# Substitutions in a nanobody directed at an ArsR-type protein

The starting design is a 122-residue nanobody modelled against a bacterial protein containing an ArsR-type helix-turn-helix domain. It sits across a target loop and a nearby helix, mainly through CDR3.

Target sequence: MRFEDGMTPENAIKLLANPTRVAVLKWLKSPDEAFADYSQLYPFDQYGVCASLIQDKAGLSQPATSLCLKALHDAGLLEASKVGKWTYYRRREQAVCEMNEAIIRSLQQL

Starting nanobody: EVQLVESGGGLVQPGGSLTLSCAASGFTVSSYAMAWYRQAPGKKRELVAGILTSGRTVYMDSVKGRFTISRDNAKNSVYLQMNSLRAEDTAVYYCARAERVDDFFGFRIDSWGQGTLVTVSS

The two are predicted to dock like this:
Amino acid sequence: MRFEDGMTPENAIKLLANPTRVAVLKWLKSPDEAFADYSQLYPFDQYGVCASLIQDKAGLSQPATSLCLKALHDAGLLEASKVGKWTYYRRREQAVCEMNEAIIRSLQQL
Amino acid sequence: EVQLVESGGGLVQPGGSLTLSCAASGFTVSSYAMAWYRQAPGKKRELVAGILTSGRTVYMDSVKGRFTISRDNAKNSVYLQMNSLRAEDTAVYYCARAERVDDFFGFRIDSWGQGTLVTVSS
Repeated sequence: MRFEDGMTPENAIKLLANPTRVAVLKWLKSPDEAFADYSQLYPFDQYGVCASLIQDKAGLSQPATSLCLKALHDAGLLEASKVGKWTYYRRREQAVCEMNEAIIRSLQQL
Repeated sequence: EVQLVESGGGLVQPGGSLTLSCAASGFTVSSYAMAWYRQAPGKKRELVAGILTSGRTVYMDSVKGRFTISRDNAKNSVYLQMNSLRAEDTAVYYCARAERVDDFFGFRIDSWGQGTLVTVSS
């Protein structure tokens, strides 16, 4: 869990202040449901969702999508898989769970 | 109104052949990517074959060499020729109109047919 060791609750809250990042995390929680009107060559549950589908669903430019996915991936919340030139993303569920718990504990001390 | 009507499904023995047809109305098939998907009981719907606006075709690995997708612009129809059928090919087959979202196999599907059942059994 490389990135969970370095993430503070404050940095997690800053990360999630971006509504597109939150939307992507929600979609990738249940990708077969969120991307029911999409298809790609490889199974969503094995490889995750191709960046192109995420881009199309988000309605963003390619550079904006790349920055969003990079932010989530660098934070340790996404796992990336490459097949050829194409990158597929899925949630690292344990990392998301740990982030959520850290945020909750931080908020309880206010 | 966009409509896709599949036909040609049925019961066939292993090793047999079937041709599925998809009659389209409300749009011109050559202006869209068109695809066949299938869904076996208890399984997720999966791409079988697609034909792009350019006429290029794409196939899932398990059907390459056995299935052929084609388009007849004069009849505004798309076909799936299925040869050397296996029990694993048993599914409801759906015709779909799609928009390509990348240079690969990424599609957004905007219209589905009602499906036609293919059963491969001895």

All structures and binding outcomes described here are computed, and none is measured. Residues are numbered sequentially along each chain, without an antibody numbering scheme.

In CDR3, Phe107 and Ile109 form backbone hydrogen bonds with target Ser39 and Asp37, respectively. Binder Phe104 and Phe105 rest against target Leu41, with Phe104 also reaching target Trp86. On the helix, target Ser52 hydrogen-bonds to binder Asp102, while target Asp56 touches binder Val101 and pairs with binder Arg108. From the framework, Tyr37 hydrogen-bonds to target Ser39, and Lys44 forms salt bridges with target Asp32 and Asp45.

Each step substitutes binder residues in the reference, meaning the best design so far, and is compared with it.

## 1. Phe105Asp and Gly106Asn

With Phe105Asp and Gly106Asn tried together, predicted binding drops sharply. Asp105 still lies against target Leu41, but a carboxylate is probably a poor replacement for a ring beside that hydrophobic side chain. Asn106 presses on target Gln40 and Leu53, whereas glycine only grazes the surface, and binder Ile109 loses target Tyr38. Either substitution could account for the loss.

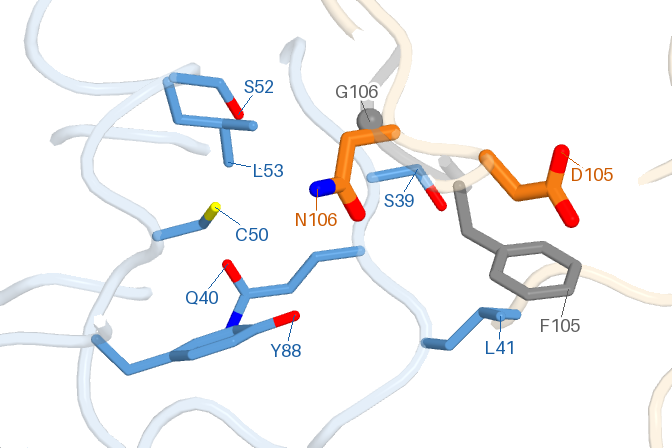
Phe105Asp and Gly106Asn near target Ser39, Gln40, Leu41 and Leu53, with old side chains in gray, new ones in orange and target residues in blue. The close-ups each come from a single predicted structure, whose polar contacts are dashed; some don't hold up in repeat predictions, and the text doesn't count them.

## 2. Asp102Glu

Introduced into the reference, Asp102Glu produces a large loss in modelled binding. Asp102 sits against target Ser52 and hydrogen-bonds to it, whereas the glutamate variant cannot be placed reliably. Because the charge is unchanged, the result suggests that this site depends on side-chain length and geometry.

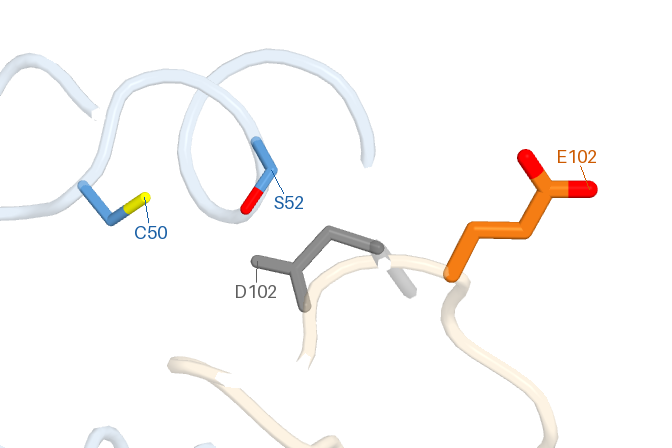
Asp102Glu beside target Cys50 and Ser52.

## 3. Val101Ser

Val101Ser seems to diminish predicted affinity greatly. Valine lies against target Asp56, and the serine variant has no dependable pose for comparison. A smaller, polar side chain may fail to supply the packing that branched valine offers the target helix.

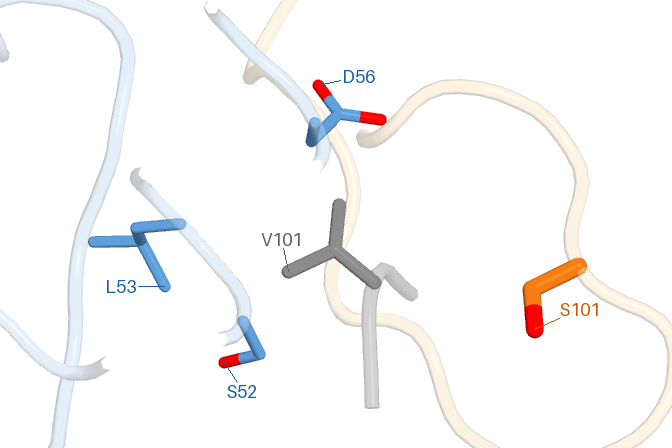
Val101Ser, overlaid on the reference pose, with target Ser52, Leu53 and Asp56.

## 4. Val58Gly and Phe104Gly

When Val58Gly and Phe104Gly are tried, binding rises in the model. Position 104 gives up its packing against target Leu41 and Trp86, keeping only a light touch on the latter. In CDR2, Val58 has no stable contact, while Gly58 grazes target Leu41.

New contacts appear elsewhere: framework Leu47 meets target Gln40 and Leu41, and binder Val101 reaches target Ser52. Removing bulk may let the surfaces settle together, although neither substitution can be credited alone. Both are carried forward in the new reference.

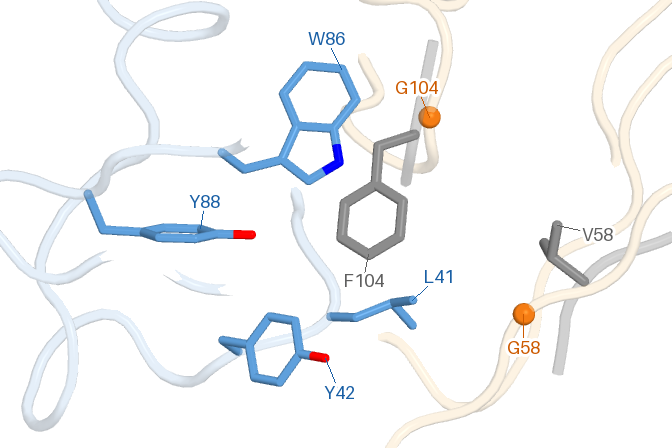
Val58Gly and Phe104Gly with target Leu41, Tyr42, Trp86 and Tyr88.

## 5. Tyr59Phe

Placed in the reference, Tyr59Phe produces essentially no change in computed binding. Either ring at this CDR2 position only brushes target Leu41, so the tyrosine hydroxyl appears to contribute little. The reference keeps Tyr59.

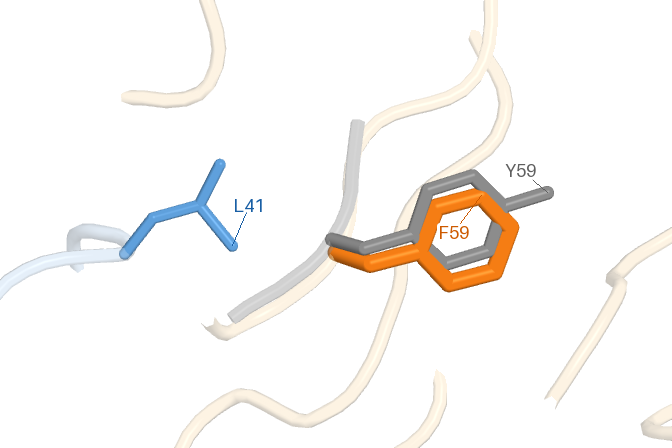
Tyr59Phe near target Leu41.

## 6. Asp103Trp

Asp103Trp appears to weaken predicted affinity severely. In the reference, Asp103 forms a salt bridge with target Lys85. Tryptophan cannot make that charge pair and only skims target Trp86, so its large ring seems to add bulk with little compensating contact.

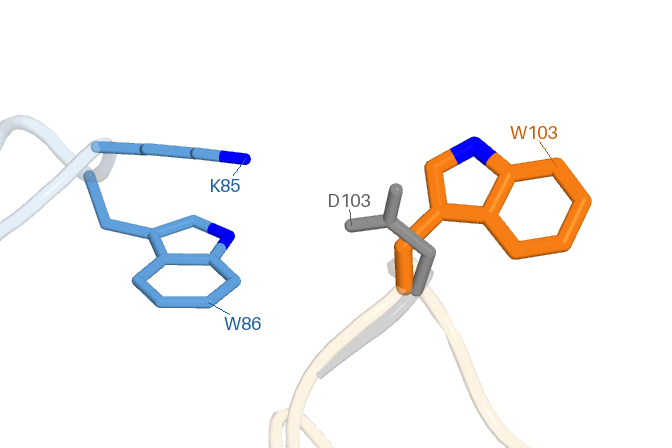
Asp103Trp with target Lys85 and Trp86.

## 7. Val101Trp and Phe107His

Val101Trp and Phe107His are tried together, and modelled binding falls steeply. In the reference, Val101 nestles among target Tyr38, Ser52, Leu53 and Asp56, and the Phe107 backbone bonds to target Ser39. The variant yields no trustworthy pose. Tryptophan may overfill the space around valine, but its effect cannot be separated from that of histidine.

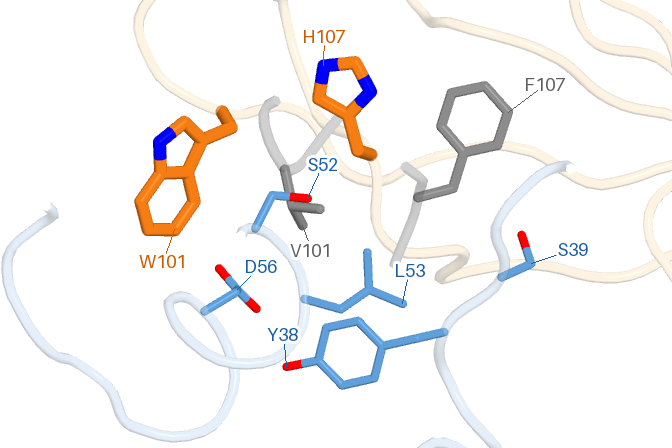
Val101Trp and Phe107His, overlaid on the reference pose, with target Tyr38, Ser39, Ser52, Leu53 and Asp56.

## 8. Phe107Asn and Arg108Lys

Introduced together, Phe107Asn and Arg108Lys produce a large predicted loss in binding. Arg108 lies on target Tyr38 and pairs with target Asp56, next to the backbone bond between Phe107 and target Ser39. Lysine keeps the charge but lacks the flat guanidinium group, and asparagine may alter the loop's shape. With the variant's placement uncertain, both explanations remain tentative.

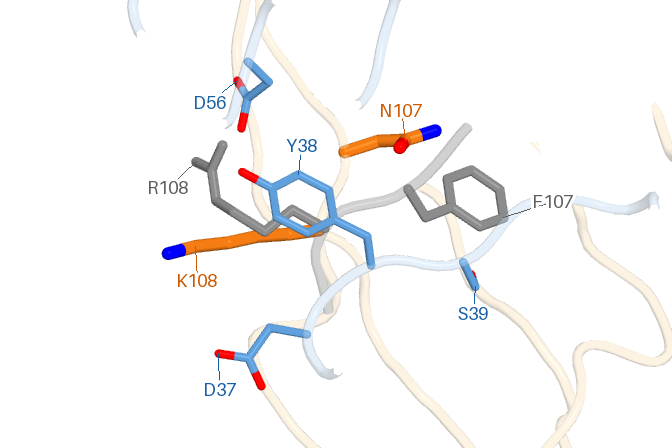
Phe107Asn and Arg108Lys, overlaid on the reference pose, with target Asp37, Tyr38, Ser39 and Asp56.

## 9. Arg56Ser and Asp103Leu

Arg56Ser with Asp103Leu seems to diminish computed affinity. Binder position 56 makes no lasting contact in either form. Position 103 trades its salt bridge to target Lys85 for packing against target Tyr38, Ser52, Leu53 and Asp56, plus a backbone hydrogen bond to that serine.

The pose shifts, and binder Gly104 and Phe105 gain backbone hydrogen bonds to target Tyr88 and Leu41. However, binder Lys44 loses target Asp32, and binder Val101 loses target Ser52. The added contacts apparently do not repay those displaced.

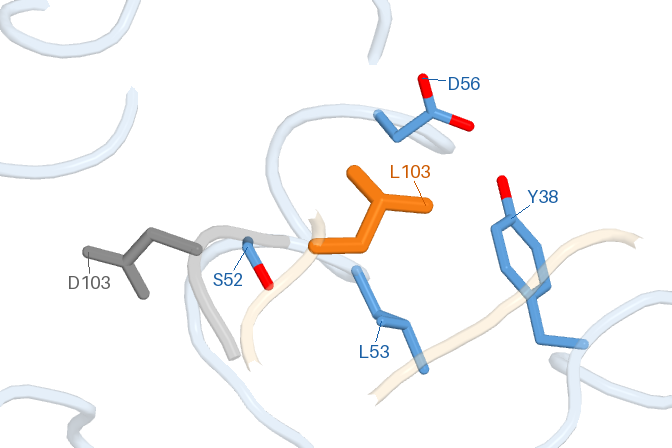
Asp103Leu, with the earlier binder laid onto the new pose, beside target Tyr38, Ser52, Leu53 and Asp56.

## 10. Asp103Val and Ile109Tyr

With Asp103Val and Ile109Tyr, predicted binding drops sharply. Val103 touches target Ser52 and Trp86 in place of the salt bridge, and binder Asp102 loses target Trp86. Tyr109 hydrogen-bonds to target Ser39 but lacks isoleucine's backbone bond to target Asp37 and its contact with target Tyr38. Two polar anchors disappear together, and either may matter.

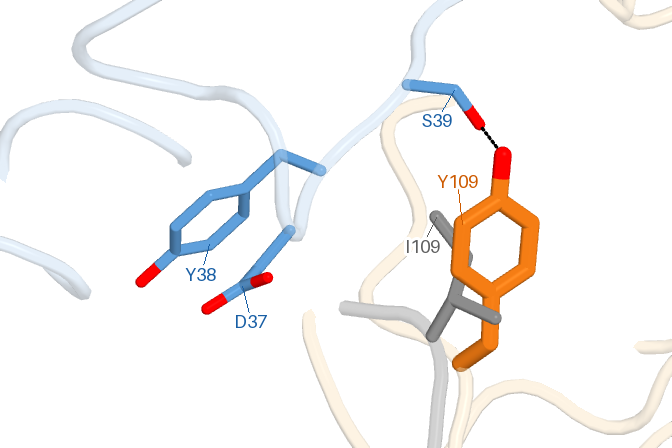
Ile109Tyr beside target Asp37, Tyr38 and Ser39.

## 11. Phe105Leu

Made in the reference, Phe105Leu produces a large loss in expected binding. Phenylalanine rests against target Leu41, whereas leucine only skims target Ser39, Gln40 and Leu41. Binder Leu47 also loses target Gln40 and Leu41, and binder Val101 loses target Ser52. Hydrophobicity alone seems insufficient here; the ring's shape may help seat the surrounding interface.

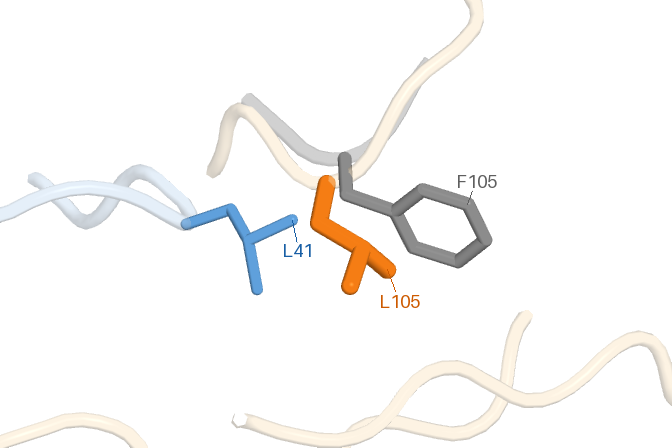
Phe105Leu beside target Leu41.

## 12. Asp103Tyr and Arg108Tyr

Asp103Tyr and Arg108Tyr together seem to reduce modelled affinity greatly. They remove the charges that pair with target Lys85 and Asp56, respectively, and neutral tyrosine can replace neither salt bridge. This is a plausible cause, although no reliable pose is available to support it.

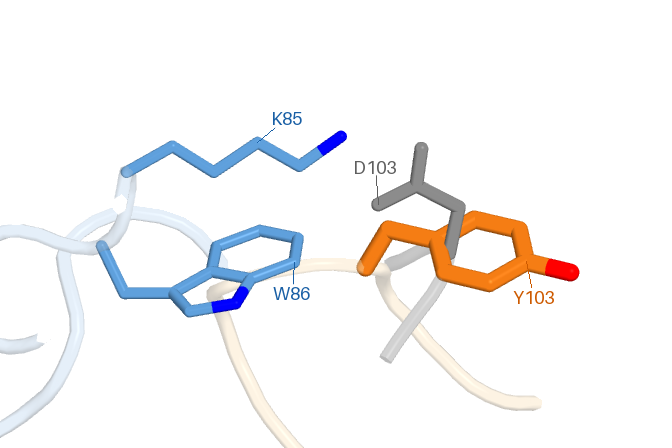
Asp103Tyr, overlaid on the reference pose, with target Lys85 and Trp86.

## 13. Phe105Tyr

When Phe105Tyr is tried, binding drops in the model. The ring stays against target Leu41, which may explain why the loss is smaller than with leucine. Binder Arg108 gains packing against target Asp56, but binder Leu47 loses target Gln40 and Leu41, and binder Val101 loses target Leu53. Accommodating the hydroxyl appears to disturb the wider fit.

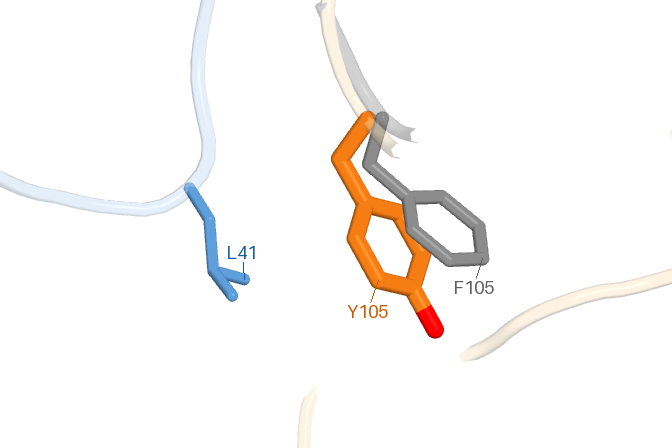
Phe105Tyr beside target Leu41.

## 14. Asp110Leu

Introduced into the reference, Asp110Leu produces a gain in predicted binding and is carried forward. Neither residue makes a stable contact with the target, so the contacts do not explain the gain. An effect on CDR3 conformation is possible, as is reduced repulsion from the target's acidic surface.

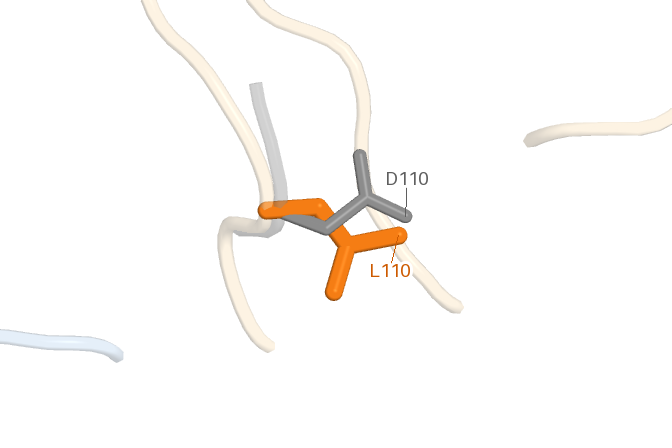
Asp110Leu, with no target residue close enough to be drawn.

## 15. Ala98Asn and Gly106Ser

Ala98Asn with Gly106Ser seems to enhance computed affinity, and both enter the reference. Position 98 has no persistent target contact before or after. Ser106 settles against target Leu53, which glycine only grazes, while binder Val101 loses target Tyr38. Serine may fill a small gap, but an indirect contribution from Asn98 cannot be excluded.

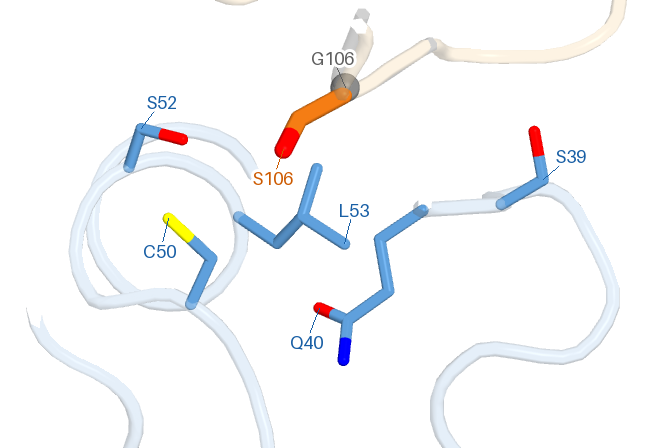
Gly106Ser with target Ser39, Gln40, Cys50, Ser52 and Leu53.

## 16. Asp103Gly and Gly104Phe

Asp103Gly and Gly104Phe are tried together, and predicted binding falls. In the current reference, both positions touch the target only lightly. Gly103 remains marginal, while Phe104 lies against target Leu41 and Tyr42. Binder Asp102 exchanges its packing and side-chain hydrogen bond with target Ser52 for a backbone bond, and binder Ser106 loses target Leu53. As in step 4, the design with Gly104 fares better, though neither comparison isolates that position.

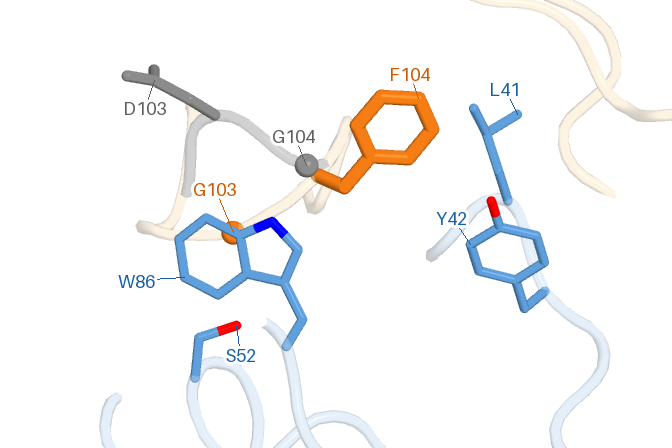
Asp103Gly and Gly104Phe with target Leu41, Tyr42, Ser52 and Trp86.

## 17. Tyr59Asp

Placed in the reference, Tyr59Asp produces no appreciable change in modelled binding and is not retained. Aspartate, like tyrosine, makes only glancing contact with target Leu41. Tolerance of both phenylalanine and aspartate suggests that this position is peripheral to the interface.

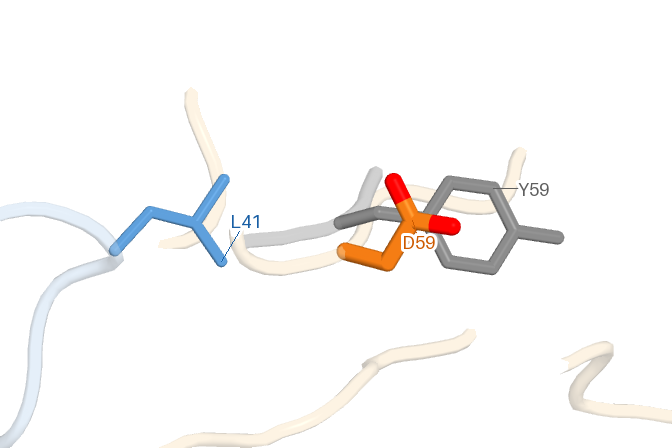
Tyr59Asp near target Leu41.

## 18. Asp103Trp

Repeated in the updated reference, Asp103Trp seems to diminish predicted affinity, though less severely than in step 6. Both side chains only brush target Trp86, and there is now no salt bridge to lose. Binder Val101 and Ser106 both lose target Leu53, suggesting that the bulky ring unsettles the neighbouring packing.

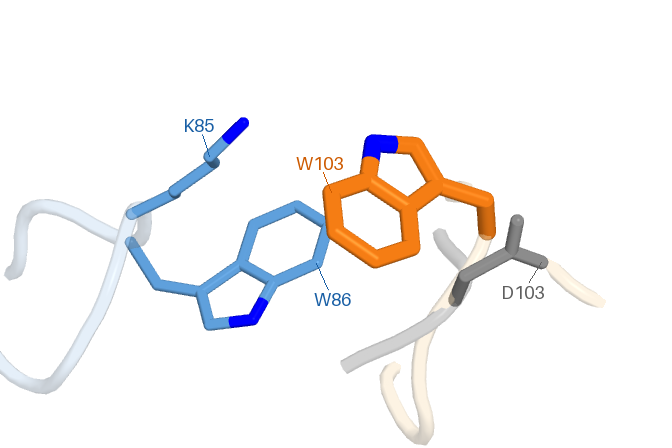
Asp103Trp beside target Lys85 and Trp86.

## The final design and what the target favors

The best design is the reference from step 15, which carries Val58Gly, Ala98Asn, Phe104Gly, Gly106Ser and Asp110Leu. Its predicted binding is far better than that of the starting design, and its interface is modelled with confidence.

Final nanobody: EVQLVESGGGLVQPGGSLTLSCAASGFTVSSYAMAWYRQAPGKKRELVAGILTSGRTGYMDSVKGRFTISRDNAKNSVYLQMNSLRAEDTAVYYCARNERVDDGFSFRILSWGQGTLVTVSS

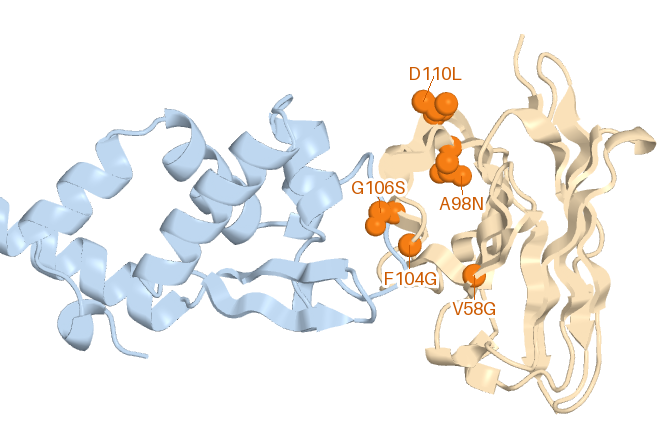
The final complex, with the target in pale blue, the binder in pale orange and side chains that differ from the start as orange spheres.

The predictions favor a binder that engages the target loop and helix together. Along the loop, binder Phe107 and Ile109 pair backbones with target Ser39 and Asp37, while binder Phe105 and Leu47 cover target Leu41. Framework Tyr37 adds a hydrogen bond to target Ser39, and framework Lys44 supplies a positive charge for target Asp32 and Asp45. On the helix, binder Val101 and Ser106 meet target Leu53, binder Asp102 bonds to target Ser52, and binder Arg108 pairs with target Asp56.

Single substitutions give the clearest preferences in the binder: a compact hydrophobic residue at 101, a short acid at 102 and an unsubstituted phenyl ring at 105. Paired substitutions, with less certainty, favor glycine at 58 and 104, serine at 106 alongside Asn98, and retention of residues 107 to 109. Leucine is preferred to aspartate at 110 despite making no stable contact, and position 59 tolerates both replacements tried.

The predictions argue against bulk at binder position 103, where every variant lacking aspartate fares worse, and against gaining local contacts at the expense of established ones. They also disfavor seemingly conservative changes at the centre of the interface, where one extra methylene at 102 or one hydroxyl at 105 is enough to lower computed binding.